# Exploring a minibinder against a dual specificity phosphatase

The target is the dual specificity protein phosphatase from *Caldiarchaeum subterraneum*.

Target sequence: MPGLLRKIQGLFTTAPPNYSAFNDRISASGLPSRRKHINFLRNQGISAIISLTEEPLPNSIIDGTNTKYFHFPLDDHMPADPRKIAEIVKTLEKLLADGEKVLVHCLAGIGRTGMVLTAYVMASEKIGWRQALDKVRKIRPGSVEPGQEKTLIEFERLIKLGSL

Starting binder: SDPYDSYSREEYYSLLRTVKKVQKDGAKSLTEDERKLLQRFIDDVRPKADKGYLQAALIYDELQELLQ

Here is the predicted structure of the unmutated complex.
């Protein structure tokens, strides 16, 4: 039986929708819209959030949580500017190099989150977009919505040209 | 509604520390602020326990025993 402290913790924490670990240092989810979600993330050791929703998280749920917050709004269900994706990947890489555990999230944790994770895998493993997407989808099925692969194709092209 | 969402992260951690302090040293060890926070939590848990929510009921019973 969990002790009293663990039972109390259970009242104050809940995973955000579609939450899963992507690797030892990166997790992904849909929108963490409540303090319970942020408390859960902190209990998983998440110390930084990259937020891809059109609106930022309310100050009321993020302030005072000692969690670094980076807002990169992307249009829902749409391809994104590959240079914006590169900026996000660069921020993710820096946070990881600084020792942070990072959550990447959008509304559902599928399309926009999938694009960022796939672009990260492309950059970090130096592989093409199809191979990277296959790897991401083994961990998070359904990642990257129809049409969003256009962003990944152009991101790959820009990497090959040295333009990022 | 969910009353636990009204707690700041600082209040949440203070609550855990306060309960741990009662477990170790008894309720007499609490400061006025610690007592107020614990009582607020008990008052938030009681309606859920009364409605039969299992975890709330277990927590409420254990807190009542701990504070006797």
């Amino acid at each position: 039986m969990p002790g009293l402290l663990r039972k109390i913790q259970g009242l104050f924490t809940t995973a955000p929708p579609n939450y899963s670990a992507f690797n030892d240092r990166i997790s992904a989810s849909g929108l963490p819209s409540r303090r319970k979600h942020i408390n859960f993330l902190r209990n998983q050791g998440i110390s930084a959030i990259i937020s891809l929703t059109e609106e930022p998280l309310p100050n009321s749920i993020i302030d005072g949580t000692n969690t670094k917050y980076f807002h990169f709004p992307l249009d829902d269900h749409m391809p994104a500017d590959p240079r914006k994706i590169a900026e996000i990947v660069k921020t993710l890489e820096k946070l990881l190099a600084d020792g942070e555990k990072v959550l990447v999230h959008c509304l559902a944790g599928i399309g926009r989150t999938g694009m960022v994770l796939t672009a990260y895998v492309m950059a970090s493993e130096k592989i093409g977009w199809r191979q990277a997407l296959d790897k991401v989808r083994k961990i998070r099925p359904g990642s990257v919505e129809p049409g969003q692969e256009k962003t990944l194709i152009e991101f790959e092209r820009l990497i090959k040209l040295g333009s990022l | 509604s969910d009353p636990y969402d009204s707690y700041s992260r600082e209040e949440y951690y203070s609550l855990l520390r306060t309960v741990k302090k009662v477990q170790k040293d008894g309720a007499k060890s609490l400061t006025e602020d610690e007592r107020k926070l614990l009582q607020r939590f008990i008052d938030d848990v009681r309606p859920k326990a009364d409605k039969g929510y299992l975890q709330a009921a277990l927590i409420y019973d254990e807190l009542q025993e701990l504070l006797q």

All structures and binding effects described here are computed rather than measured.

## Step 1: aspartate 5 to glutamate, phenylalanine 41 to serine, isoleucine 59 to glutamate

Problem: How does a more polar binder fare?

Solution: It is predicted to bind far worse, with no reliable placement, so the starting design remains the incumbent. Binder Phe41 and Ile59 both cover target Ile8 and Leu11. Polar replacements probably suit this greasy surface poorly, though no substitution is isolated.

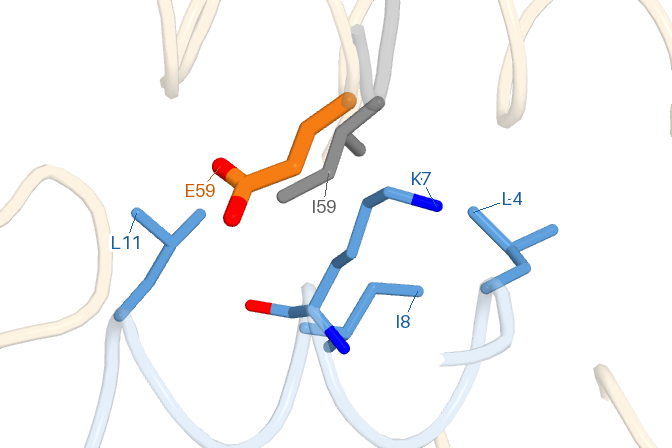
Isoleucine 59 to glutamate, with the old side chain gray, the new orange, and target Leu4, Lys7, Ile8 and Leu11 blue. Only one of the repeated predictions is pictured each time, with dashes for its possible hydrogen bonds; the text goes by what most predictions agree on, which may be fewer bonds.

## Step 2: glutamine 23 to glutamate, glutamine 55 to methionine, leucine 63 to isoleucine

Problem: What do these helix substitutions do?

Solution: They are predicted to strengthen binding greatly, and this design becomes the incumbent. On the binder's third helix, Met55 lies against target Lys7, Leu11, Leu31 and Ser33, and Ile63 against target Leu4, where their predecessors made only glancing contact. Binder position 23 stays peripheral. Added nonpolar packing plausibly helps, but the credit belongs to the set.

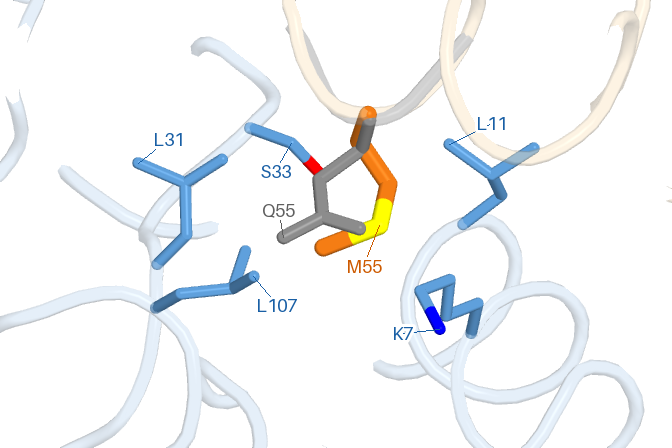
Glutamine 55 to methionine, with target Lys7, Leu11, Leu31 and Ser33.

## Step 3: tyrosine 4 to methionine

Problem: Can a flexible chain replace this loop's ring?

Solution: Much weaker binding is predicted. Methionine keeps target Leu11 and Phe12 but loses Arg34, suggesting that a broad ring bridges these residues better.

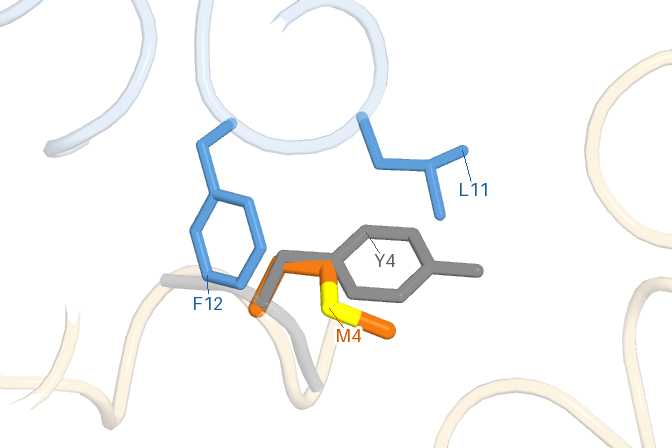
Tyrosine 4 to methionine, with target Leu11 and Phe12.

## Step 4: aspartate 2 to threonine

Problem: Does charge matter near the binder's N terminus?

Solution: The substitution is expected to reduce affinity sharply. Binder Asp2 forms a salt bridge with target Arg34, which neutral threonine only grazes.

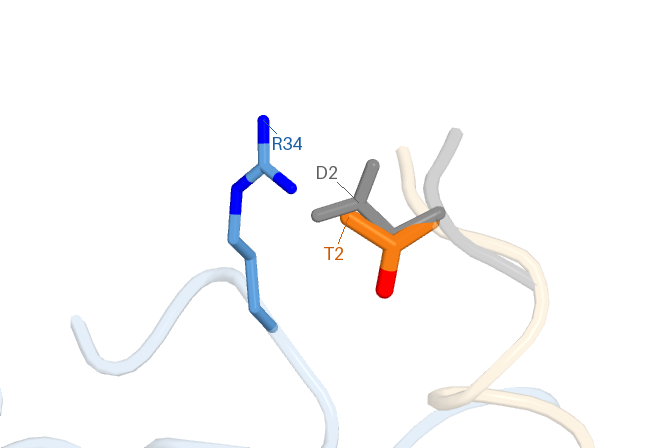
Aspartate 2 to threonine, with target Arg34.

## Step 5: aspartate 2 to proline, phenylalanine 41 to tyrosine, leucine 58 to valine

Problem: How do these scattered substitutions combine?

Solution: The variant is predicted to bind far worse, and its position is uncertain. Possible causes include losing the salt bridge to target Arg34, burying a hydroxyl, and shortening the reach toward target Lys7 and Leu107.

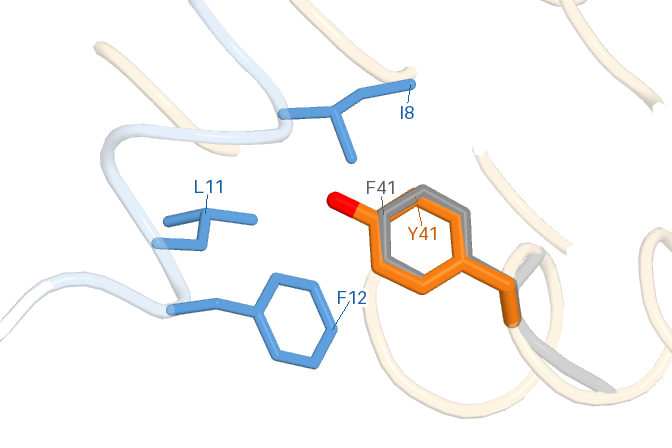
Phenylalanine 41 to tyrosine, with target Ile8, Leu11 and Phe12.

## Step 6: tyrosine 4 to methionine, glutamate 23 to glutamine, lysine 48 to methionine

Problem: Does binder Met4 behave differently in company?

Solution: This set is also predicted to weaken binding greatly. Binder Met4 again misses target Arg34, while binder Gln23 and Met48 merely brush the surface. Step 3 suggests that losing the tyrosine is explanation enough.

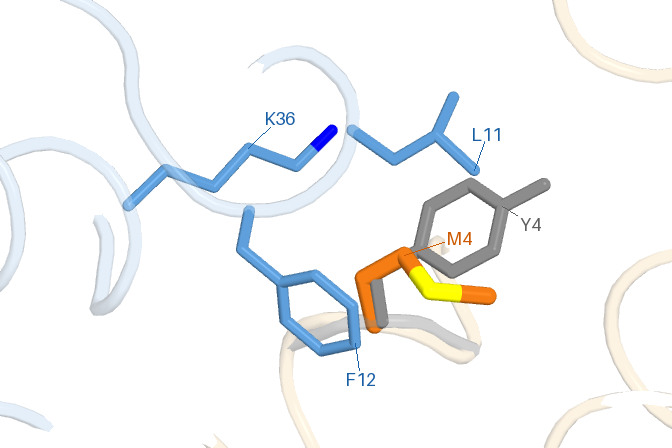
Tyrosine 4 to methionine, with target Leu11, Phe12 and Lys36.

## Step 7: valine 19 to leucine

Problem: Does a larger side chain suit the first helix?

Solution: Leucine is expected to reduce affinity. Valine nestles among target Leu4, Leu5 and Ile8, whereas leucine keeps only Leu5. Shape appears to matter more than size.

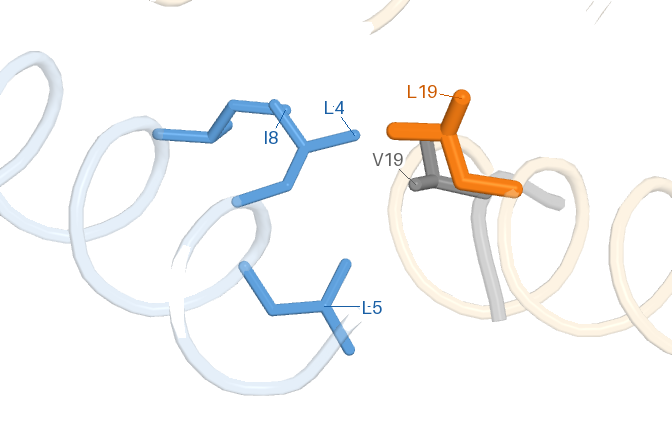
Valine 19 to leucine, with target Leu4, Leu5 and Ile8.

## Step 8: alanine 56 to histidine

Problem: Does a larger side chain suit the third helix?

Solution: Histidine is expected to enhance affinity and joins the incumbent. Its ring reaches target Leu11, where alanine made no lasting contact. This apparently outweighs binder Met55 releasing that residue and binder Leu16 leaving target Ile8.

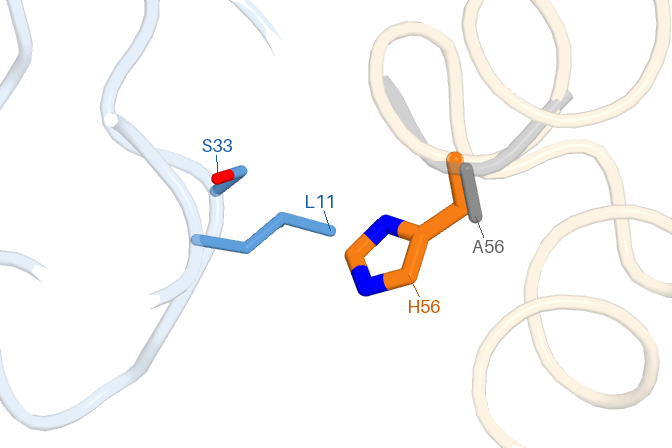
Alanine 56 to histidine, with target Leu11 and Ser33.

## Step 9: aspartate 2 to asparagine

Problem: Can an amide stand in for the acid?

Solution: Asparagine is predicted to weaken binding greatly. It has nearly the same shape but loses the salt bridge to target Arg34. Together with step 4, this points to a need for negative charge.

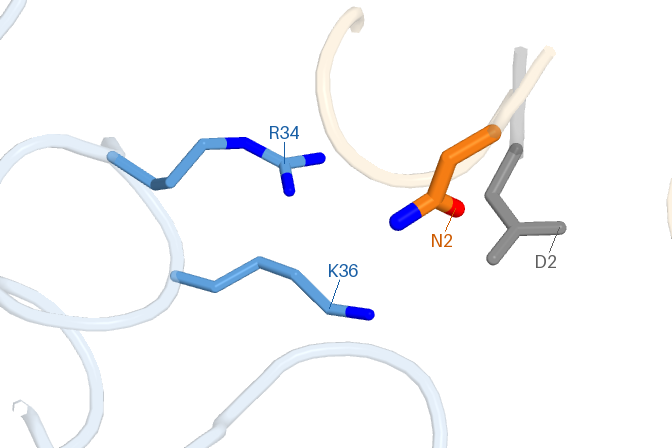
Aspartate 2 to asparagine, with target Arg34 and Lys36.

## Step 10: tyrosine 53 to isoleucine

Problem: What happens when this loop residue becomes aliphatic?

Solution: The design is predicted to bind far worse. Tyrosine rests on target Pro58 and Ile61 and hydrogen bonds to target Ser60. Isoleucine, probably too short, holds none of them.

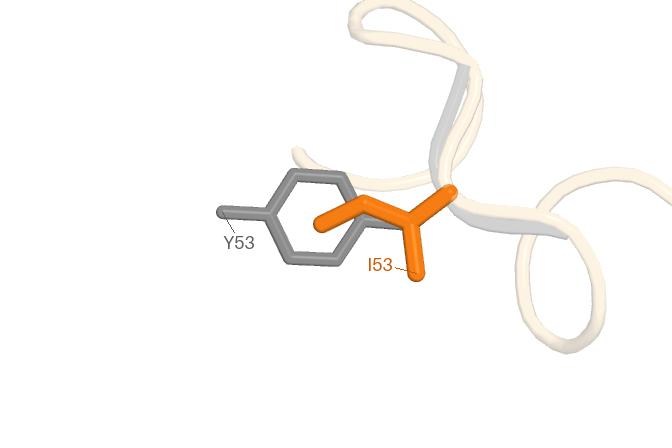
Tyrosine 53 to isoleucine, with no target residue near enough to draw.

## Step 11: leucine 16 to serine, phenylalanine 41 to leucine, isoleucine 59 to leucine

Problem: What follows from altering each helix at once?

Solution: Weaker binding is predicted. Binder position 16 loses target Gln9, position 41 loses target Leu11, and position 59 loses target Leu4. Thinner coverage of the target helix is the likely shared cause.

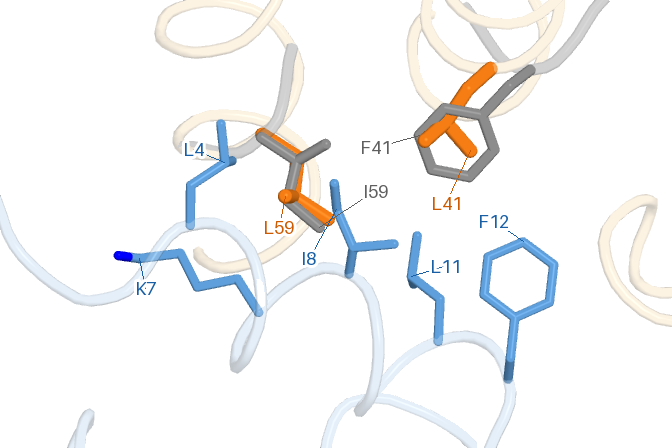
Isoleucine 59 to leucine and phenylalanine 41 to leucine, with target Leu4, Ile8, Leu11 and Phe12.

## Step 12: arginine 35 to glutamine, histidine 56 to serine, aspartate 61 to asparagine

Problem: How do neutral polar replacements fare?

Solution: They are expected to reduce affinity. Binder positions 35 and 61 have no stable target partner before or after, so suspicion falls on Ser56, which hardly reaches target Leu11.

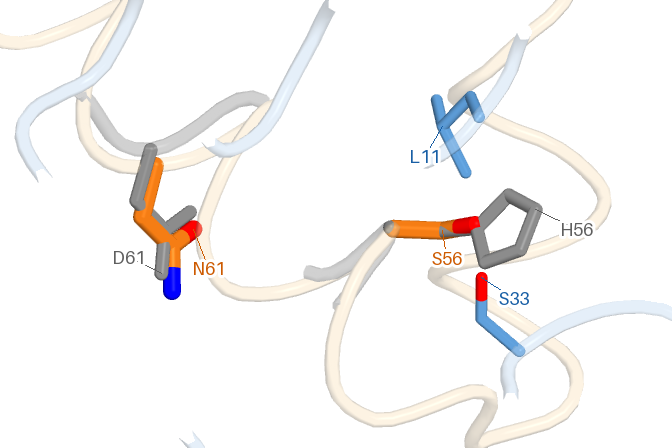
Histidine 56 to serine and aspartate 61 to asparagine, with target Leu11 and Ser33.

## Step 13: tyrosine 53 to phenylalanine

Problem: Does the hydroxyl matter?

Solution: Predicted binding is about the same, and the incumbent keeps tyrosine. Phenylalanine gives up the hydrogen bond to target Ser60 but still covers target Pro58 and Ile61. Alongside step 10, this suggests that the ring does the work.

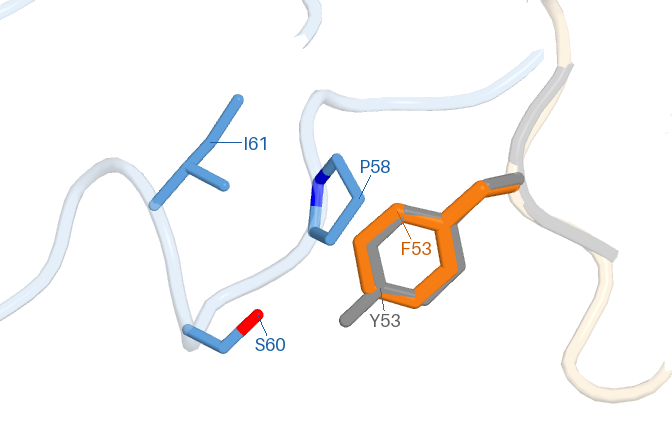
Tyrosine 53 to phenylalanine, with target Pro58, Ser60 and Ile61.

## Step 14: leucine 15 to glutamate, methionine 55 to phenylalanine, glutamate 62 to alanine

Problem: What does relocating an acid and adding a ring do?

Solution: It is predicted to weaken binding severely, leaving no dependable bound structure. Charge beside target Phe12, a rigid replacement for methionine, or the lost salt bridge to target Lys7 could each contribute.

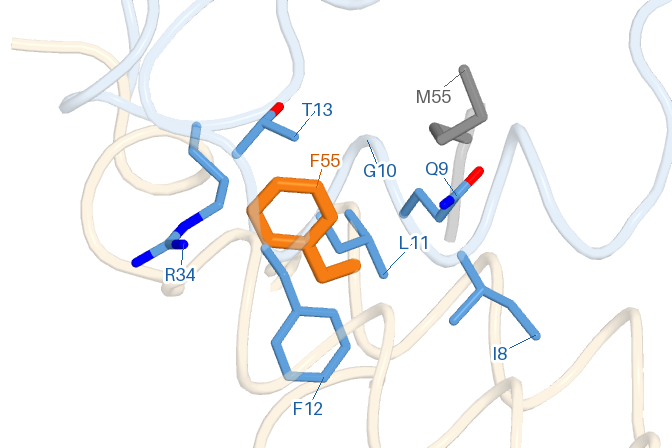
Methionine 55 to phenylalanine, overlaid on the incumbent's pose, with target Ile8, Leu11, Phe12 and Arg34.

## Step 15: histidine 56 to serine

Problem: What does this substitution do alone?

Solution: The variant is predicted to bind worse. Serine only skims target Leu11, and although binder Leu16 regains target Ile8, that seems not to compensate. This supports the reading of step 12.

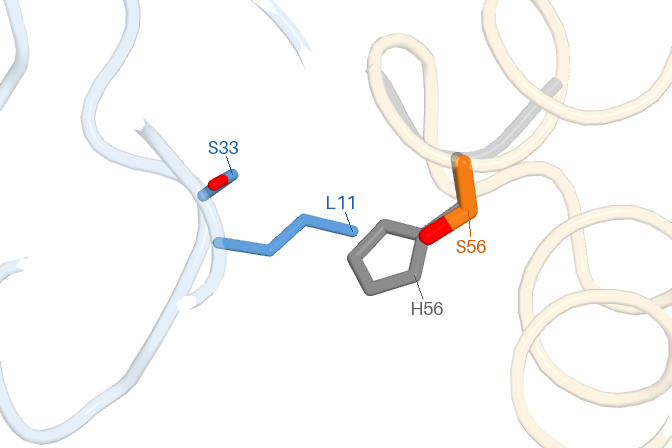
Histidine 56 to serine, with target Leu11 and Ser33.

## Step 16: leucine 58 to isoleucine

Problem: Does branching matter here?

Solution: Expected affinity is essentially unchanged, and the incumbent retains leucine. Both isomers touch target Lys7 and Leu107, suggesting some freedom of shape.

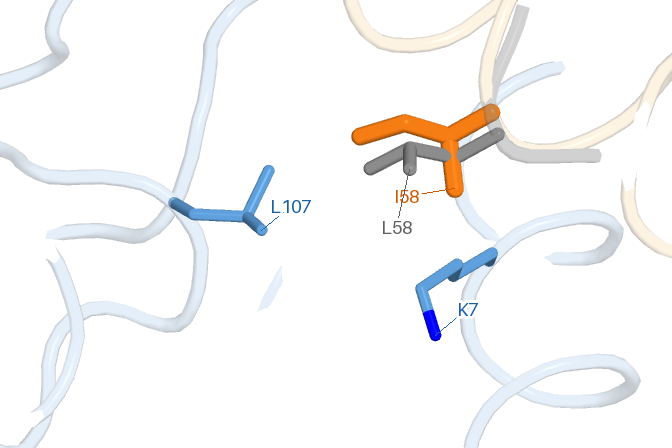
Leucine 58 to isoleucine, with target Lys7 and Leu107.

## Step 17: aspartate 5 to tyrosine, leucine 16 to glycine, glutamate 62 to phenylalanine

Problem: Can aromatics replace acids, alongside a new glycine?

Solution: A large drop in affinity is predicted, with no clear docking arrangement. The incumbent's acids pair with target Arg34, Lys36 and Lys7, which neutral rings cannot do through salt bridges. Glycine may also loosen the binder's first helix.

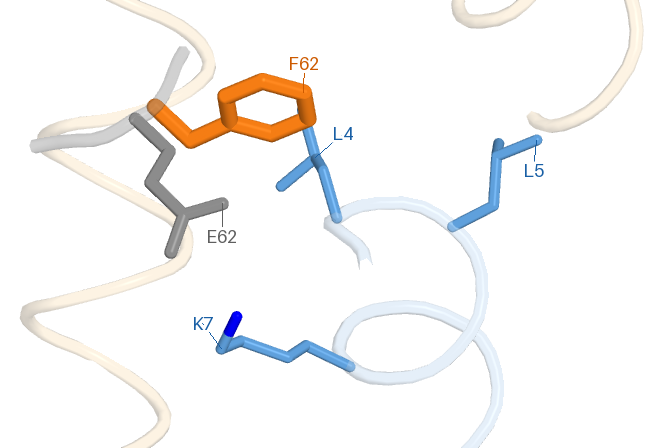
Glutamate 62 to phenylalanine, with target Leu4, Leu5 and Lys7.

## Step 18: aspartate 2 to alanine, tyrosine 7 to phenylalanine, isoleucine 59 to glutamate

Problem: What if polarity shifts from loop to helix?

Solution: The design is predicted to bind far worse and cannot be placed reliably. Likely causes are removing a partner of target Arg34 and putting charge against target Leu4, Ile8 and Leu11. The effect of binder Phe7 is unresolved.

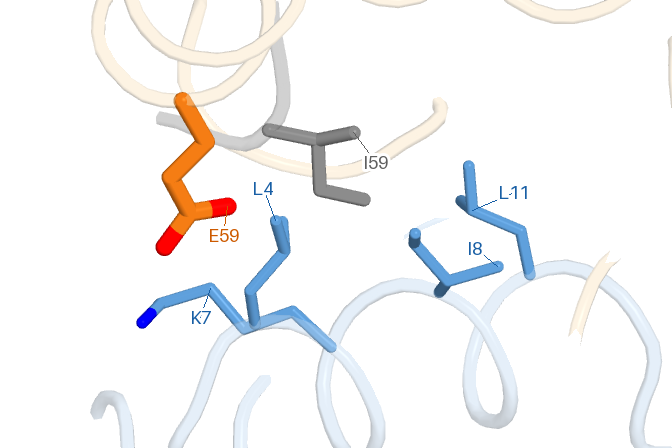
Isoleucine 59 to glutamate, with target Leu4, Lys7, Ile8 and Leu11.

## What this target wants

The best design comes from step 8 and is predicted to bind far better than the start. It carries glutamine 23 to glutamate, glutamine 55 to methionine, alanine 56 to histidine and leucine 63 to isoleucine.

Final binder: SDPYDSYSREEYYSLLRTVKKVEKDGAKSLTEDERKLLQRFIDDVRPKADKGYLMHALIYDEIQELLQ

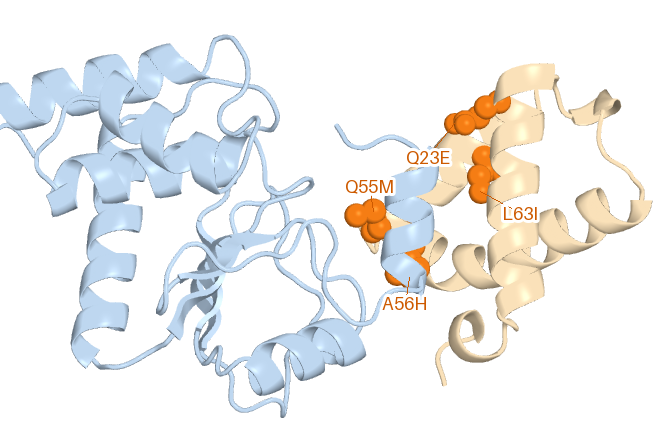
The final complex, with the target pale blue, the binder pale orange and substituted side chains as orange spheres.

The predictions favor closely fitted nonpolar coverage of the target helix from Leu4 to Phe12, supplied by binder Val19, Phe41 and Ile59. Binder His56 extends that coverage, as do Met55 and Ile63, whose separate effects are untested. They also favor an acid at binder position 2 and tyrosine at 4, both facing target Arg34, and an aromatic ring at 53 against target Pro58 and Ile61. Binder Asp5 and Glu62 add salt bridges, though neither is tested alone.

Binder position 53 can spare its hydroxyl, and 58 accepts isoleucine. The predictions argue against neutralizing Asp2, enlarging Val19 to leucine or shrinking His56 and, on evidence from combined substitutions only, against placing polar groups on the target's hydrophobic face.